A tyrosine stands where a loop gives way to a helix in the response regulatory domain of hybrid signal transduction histidine kinase M from Dictyostelium discoideum. Together with a nearby helix bearing both nonpolar and basic side chains, it forms the site addressed here by a 72-residue minibinder.

The target sequence is: NILLVEDNLVNAKIAMTVLRKHNFRVELSKNGQLAMERIKQSHSSFDLILMDIHMPVMDGITCSKLTRKFETEHGLKHLPIIALTADATTGHKNLCLEAGCNEFMSKPLDYALLISLLKKLV

The starting binder is: SRRERILERQLRRAQRLFYEKEEIFNRLAAGDGDDDDDEEDDYFLFQANMMAPLQFRIQYIERELEKERARQ

Predicted starting complex, target first:
Amino acid sequence: NILLVEDNLVNAKIAMTVLRKHNFRVELSKNGQLAMERIKQSHSSFDLILMDIHMPVMDGITCSKLTRKFETEHGLKHLPIIALTADATTGHKNLCLEAGCNEFMSKPLDYALLISLLKKLV
Amino acid sequence: SRRERILERQLRRAQRLFYEKEEIFNRLAAGDGDDDDDEEDDYFLFQANMMAPLQFRIQYIERELEKERARQ
């Protein structure tokens, strides 16, 4: 079961359609605040987070930091977080890693590569 | 304006391309008659990979068109 955090509804629909066709269960949160609320409600129901970094309301770096803080405070395992970002600079990559992201994928997404990565991590 | 007309033409072209690929994408997603053909899945993923950049281009052109119309 995958939590997809994505504010662009067209991109979210494409991603969910692709993932569901490959037998992944996917839940969408449209921003980081909604994602945090969902994680606090049912952390154990998710196996992995696809975290869009650039979002209104709460960006993905902030959401990742809060997720890790929540996990540590409650003695929960760290869910794998794959950061999805258009900014592949070393400085931005370090910010994602510092926030607790495990993997990094550049946008525009290569869905074949994404499926491959997900199959490896589950 | 000339720039407005150019942007409108570019937008219509990008939209047409997106909708054509979306139709193929939706048909393949429905799994019509598939018997684990990896080549069909590769084609499905190829369509998915092409749609996101087109949507980004459409949004970019729409923003530029809005700016151009506001100047008139």

All structures and outcomes that follow are computed, with each design judged at its predicted interface, and none is measured.

At the outset, the binder's first helix lays Phe18 on target Val10, and Phe25 across Ile14, Thr17 and Val18. Its second helix sets Phe44 against Val18, Lys21 and His22, and Ala48 against the tyrosine, Tyr111. Each trial makes substitutions in the working design, the best binder up to that point.

The first trial changes binder Asn26 to Asp and Gln55 to Asn. Asn26 has no steady partner, while Gln55 rests on target Val10. Predicted binding strength seems higher than for the starting design, and both substitutions are kept. Asp26 forms a salt bridge with target Lys13, as does binder Glu22, and the shorter Asn55 still reaches Val10. Charge pairing may help, but neither substitution can be credited separately.

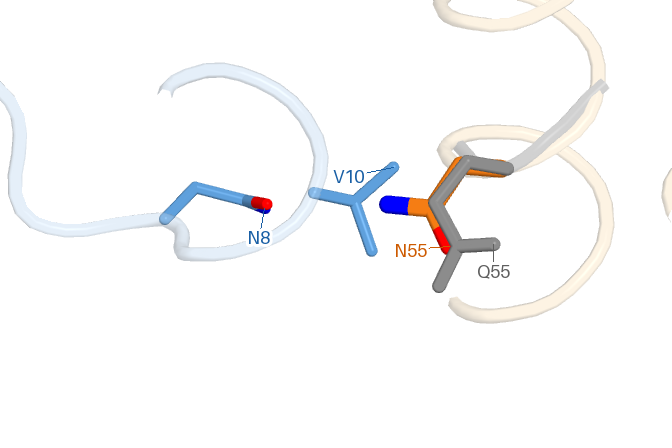
Gln55 to Asn beside target Asn8 and Val10, with the old side chain gray, the new one orange and target residues blue. These views use one predicted model apiece and draw its polar contacts as dashes; a bond that most other predictions lack is treated as absent in the text.

The next trial removes the charge paired with target Lys13 and shortens a side chain that grazes Asn8. Binder Asp26 to Asn with Gln59 to Ser: no predicted change in binding, so the working design stands. Asn26 only brushes Lys13, and Ser59 has no steady contact. The Asp26 salt bridge therefore appears dispensable in this setting.

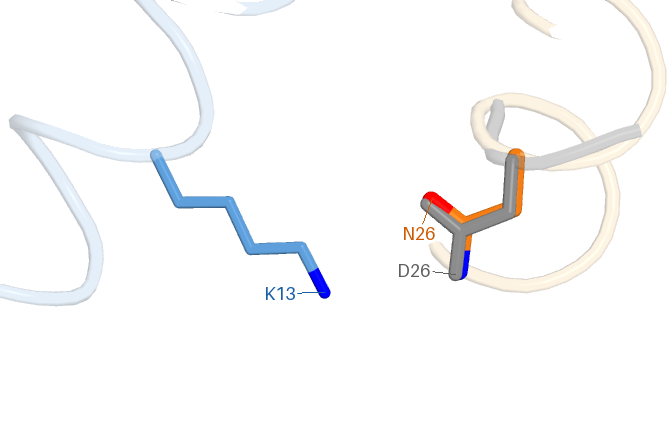
Asp26 to Asn beside target Lys13.

Binder Asp26 to Tyr and Asn55 to Leu replace the residues that meet target Lys13 and Val10, respectively. Seemingly, this variant's predicted affinity is lower than that of the working design. It has no reliable placement on the target. Both replacements are more hydrophobic and may suit their partly polar surroundings poorly, though their effects cannot be separated.

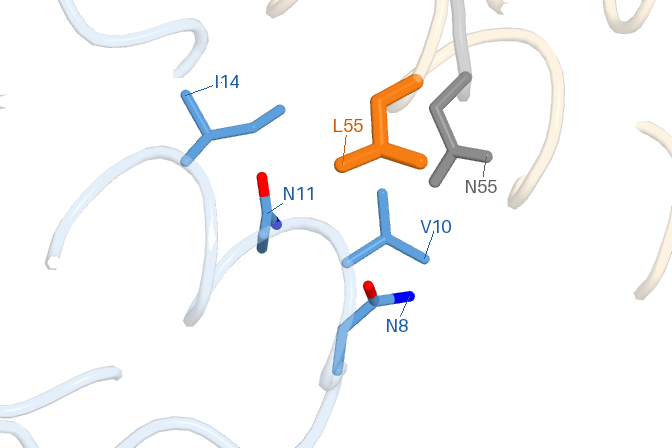
Asn55 to Leu near target Asn8, Val10, Asn11 and Ile14.

Binder Ala29, in faint contact with target Thr17 and Lys21, next becomes Val, while Asn55, on Val10, returns to Gln. Computed binding strength seems far lower than for the working design, and the bound arrangement is uncertain. Since the starting design accommodates Gln55, suspicion falls on the branched valine, although it is not tested alone.

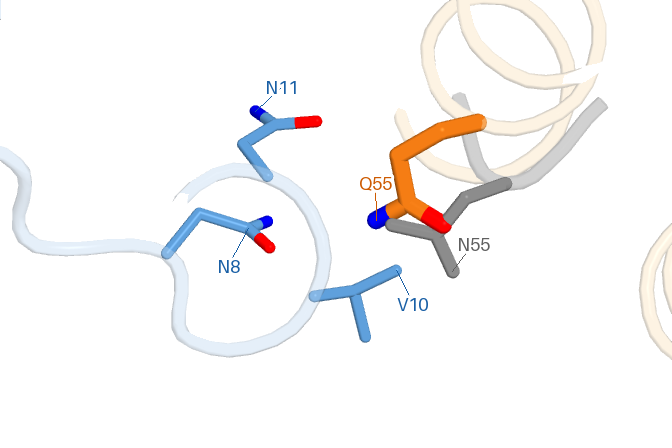
Asn55 to Gln near target Asn8, Val10 and Asn11.

Binder Leu28 skims target Lys21, and its neighbor Ala29 skims both Thr17 and Lys21. Leu28 to Ile with Ala29 to Gly: essentially no change in modelled binding, and neither is kept. The contacts stay faint, while binder Asp36 gains a salt bridge to target Lys21. The original side chains probably contribute little direct packing.

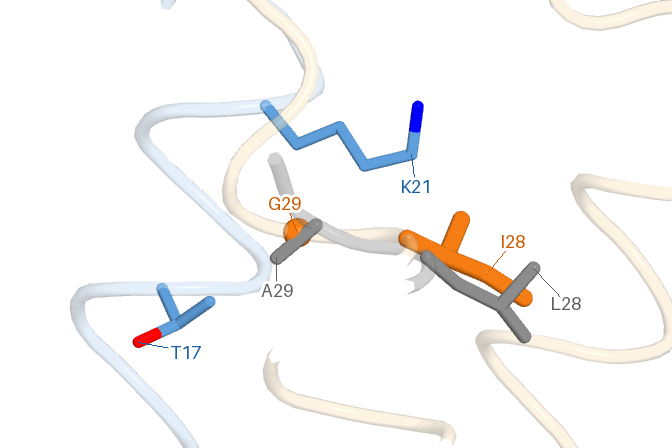
Leu28 to Ile and Ala29 to Gly beside target Thr17 and Lys21.

Binder Asn49 to Tyr replaces a residue that lies against target Asp110 and hydrogen-bonds to it and to the Tyr111 backbone. The variant's predicted affinity appears about the same as that of the working design, so Asn stays. Tyr49 gives up the hydrogen bonds but spreads over target Pro108, Leu109 and Asp110, and binder Leu45 reaches Ile115. Broader packing plausibly compensates for the lost polar contacts.

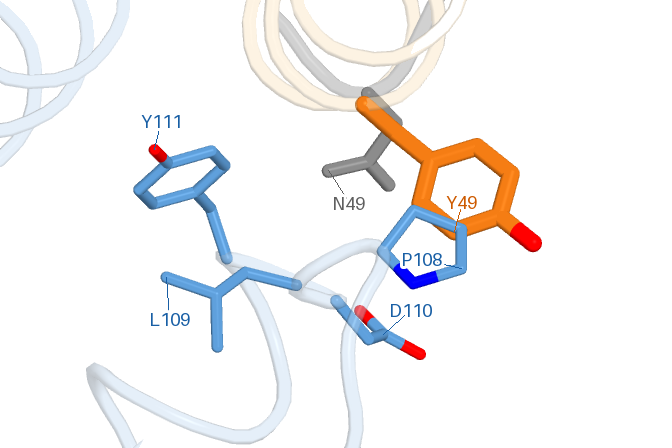
Asn49 to Tyr against target Pro108, Leu109, Asp110 and Tyr111.

Binder Glu22 to Arg and Phe44 to His alter the residue paired with target Lys13 and the ring lying on Val18 and Lys21. Predicted binding strength falls far below that of the working design. No dependable complex emerges. Arginine would bring like charges together, and histidine would offer Val18 a smaller, more polar ring; either or both could be responsible.

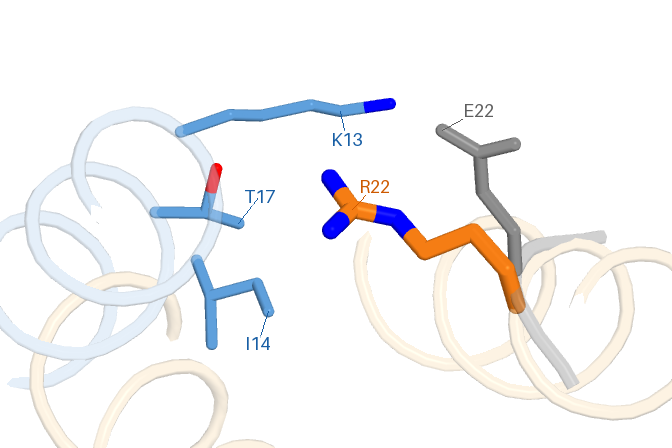
Glu22 to Arg near target Lys13, Ile14 and Thr17, with the variant laid onto the earlier design's pose.

Binder Ala29, at the fringe of target Thr17 and Lys21, is now varied alone. Ala29 to Asp: a worse binder by prediction. Its position on the target is unresolved, so contacts offer no explanation. Aspartate favors a helix less than alanine does and is costly to shield from water, which may outweigh any attraction to the lysine.

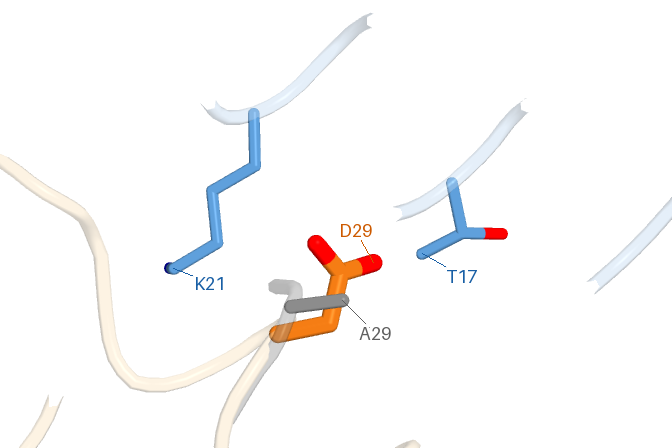
Ala29 to Asp beside target Thr17 and Lys21.

Binder Phe44 to Met and Met51 to Phe exchange the side chains that cover target Val18 and Lys21 in one place and Ile14 in the other. Seemingly, the variant's computed affinity is far lower than that of the working design. It finds no convincing bound position. The composition is unchanged, which suggests that the location of the rigid ring and the flexible chain matters as well as their hydrophobicity.

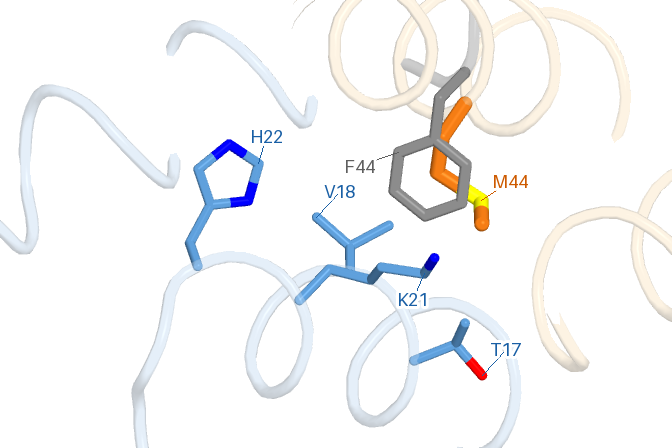
Phe44 to Met near target Thr17, Val18, Lys21 and His22.

Binder Asp36 to Met changes a loop residue with no steady partner, and Pro53 to Ala changes a helical residue resting on target Pro108. Predicted binding strength seems far higher, and this variant becomes the working design. Met36 lies against target Lys21, while Ala53 touches Pro108 only lightly. The binder's Ala29 backbone now hydrogen-bonds to Lys21, and Asn55 to target Asn8 and Asn11, although Leu45 leaves Val18. Methionine suits the hydrocarbon stem of a lysine, and removing proline may let the second helix settle more regularly. Their shares of the gain are unknown.

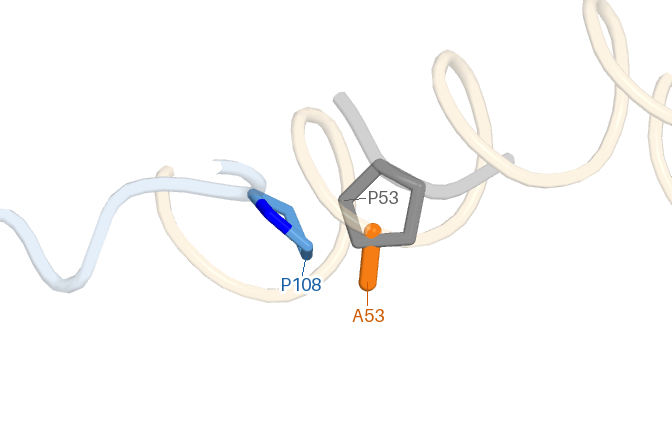
Pro53 to Ala beside target Pro108.

Binder Gly31, in the loop, just grazes target Lys21. Gly31 to Ile: no appreciable change in predicted binding, and glycine is retained. Ile31 hydrogen-bonds to Lys21 through its backbone, so the added side chain apparently finds little to do.

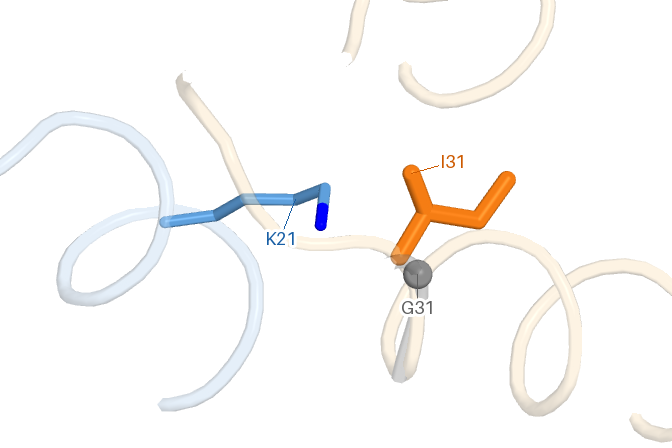
Gly31 to Ile beside target Lys21.

The same glycine next becomes Gln, together with binder Asn55 to Asp, at the position that touches target Val10 and hydrogen-bonds to Asn8 and Asn11. Modelled affinity appears level with that of the working design, which stays in place. Gln31 also makes the backbone bond to target Lys21, while Asp55 keeps only the Val10 contact. The changes may offset each other, or these hydrogen bonds may count for little.

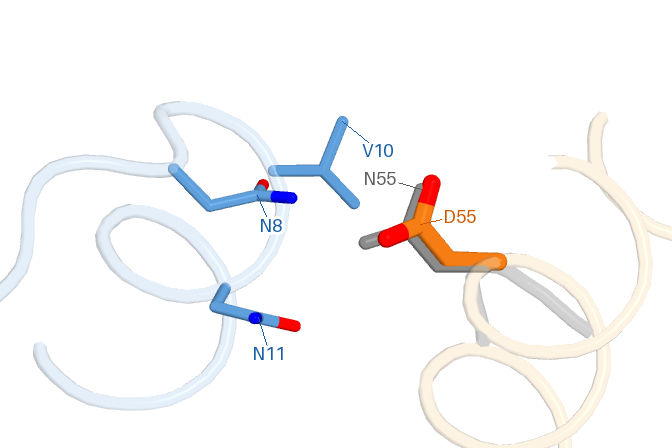
Asn55 to Asp near target Asn8, Val10 and Asn11.

Binder Phe25 to Tyr adds a hydroxyl to the ring that spans target Ile14, Thr17 and Val18. Predicted binding strength seems lower than for the working design. Tyr25 preserves that packing and even hydrogen-bonds to the backbone of Ile14 and Val18. Those helical backbone groups probably have partners already, so the new bonds may not repay the cost of taking a hydroxyl out of water.

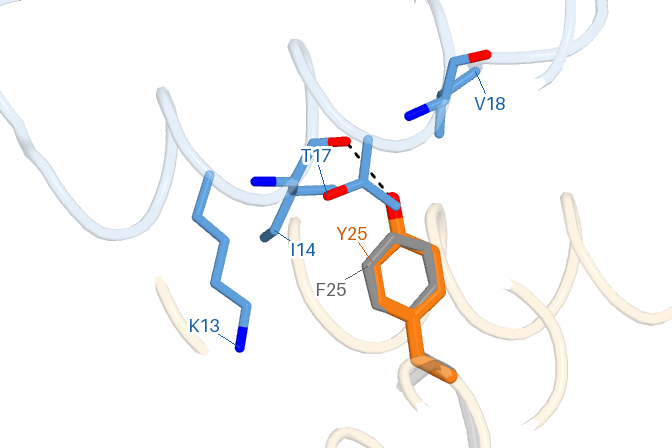
Phe25 to Tyr near target Lys13, Ile14, Thr17 and Val18.

Binder Asp26 pairs with target Lys13, and the Ala29 backbone bonds to target Lys21. Asp26 to Arg with Ala29 to Asp: a worse binder in the computation. Asp29 keeps the backbone bond and presses on Thr17, but Arg26 has no steady partner, and binder Glu22 also loses its bridge to Lys13. Charge repulsion may contribute, though Asp29 is already unfavorable alone in the earlier trial.

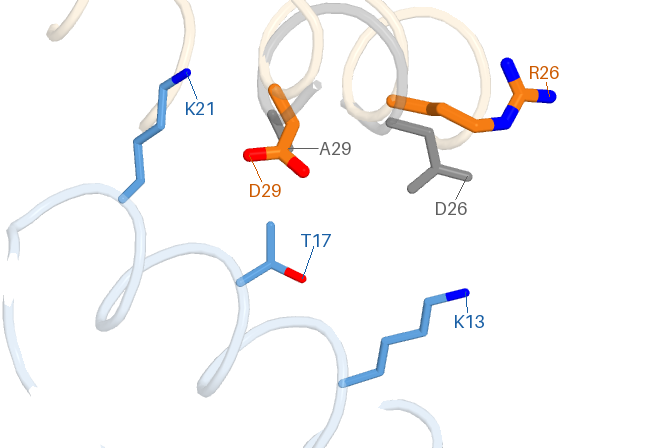
Asp26 to Arg and Ala29 to Asp near target Lys13, Thr17 and Lys21.

Binder Phe44, now covering target Val18, Lys21 and His22, becomes Leu, while Ala52, lightly touching Ile14, Pro108, Leu109 and Tyr111, becomes Asp. Seemingly, this variant's predicted affinity is lower than that of the working design. Leu44 holds only Lys21, and binder Leu45 slips off His22. Asp52 meets Pro108 and Tyr111 and hydrogen-bonds to the Leu109 backbone. Reduced hydrophobic coverage and a charge in largely nonpolar surroundings are both plausible costs.

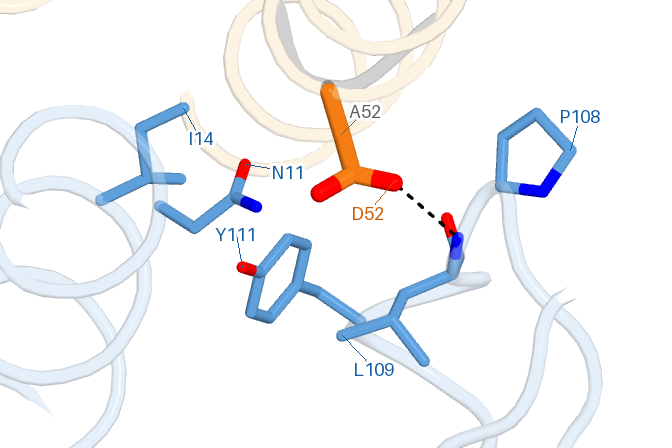
Ala52 to Asp among target Asn11, Ile14, Pro108, Leu109 and Tyr111.

Lys21 to His changes the binder's own Lys21, a first-helix residue with no steady target contact. Computed binding strength seems higher than for the working design, and the substitution is kept. His21 likewise has no steady partner, and binder Leu45 loses touch with target His22. The contacts do not explain the gain.

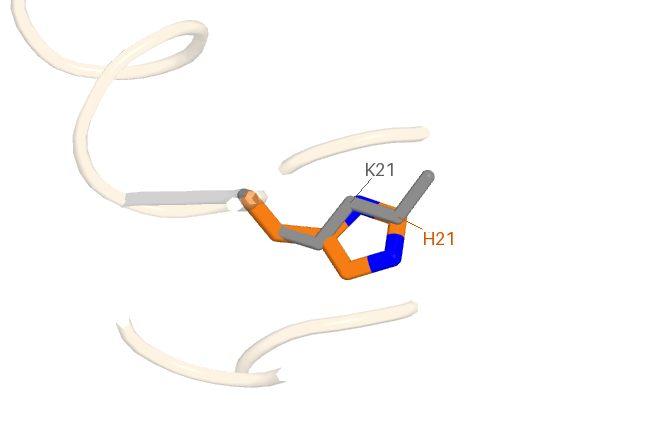
Binder Lys21 to His, with no target residue close enough to be drawn.

The best design overall carries Lys21 to His, Asn26 to Asp, Asp36 to Met, Pro53 to Ala and Gln55 to Asn. It is predicted to bind far better than the starting design, with a confidently modelled interface.

Its sequence is: SRRERILERQLRRAQRLFYEHEEIFDRLAAGDGDDMDDEEDDYFLFQANMMAALNFRIQYIERELEKERARQ

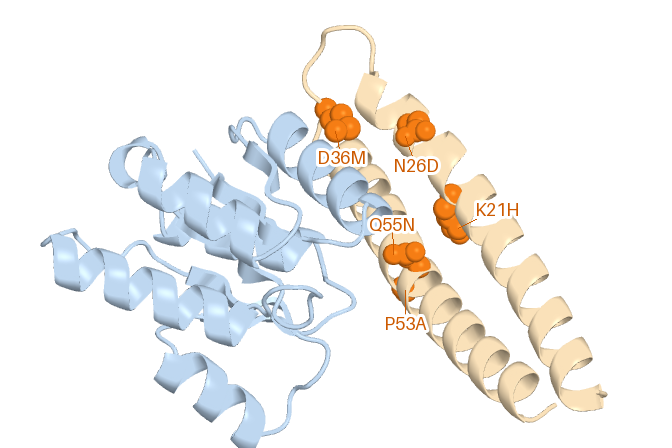
The whole final complex, with the target pale blue, the binder pale orange and the side chains that differ from the start as orange spheres.

The predictions favor nonpolar coverage of the target helix running from Val10 to His22. Binder Phe18 covers Val10, Met51 covers Ile14, Phe25 spans Ile14, Thr17 and Val18, and Phe44 lies on Val18 and Lys21. Across the site, binder Leu45 meets Ala112, Ala48 meets Tyr111, and Phe56 meets Ala86 and Pro108. The largest gain comes with methionine at binder position 36, against target Lys21, together with alanine in place of proline at 53.

The polar contacts appear more adaptable. Binder Glu22 and Asp26 pair with target Lys13, Asp41 bonds to His22, Asn49 to Asp110 and the Tyr111 backbone, and Asn55 to Asn8 and Asn11. Yet variants with Asn26, Tyr49 or Asp55 hold level. A small, uncharged residue suits binder position 29, and histidine is preferred to lysine at 21.

The predictions argue against tyrosine at binder position 25 and aspartate at 29. From paired substitutions, and so less certainly, they also disfavor replacing Phe44, placing arginine opposite target Lys13, and introducing Val29 or Asp52.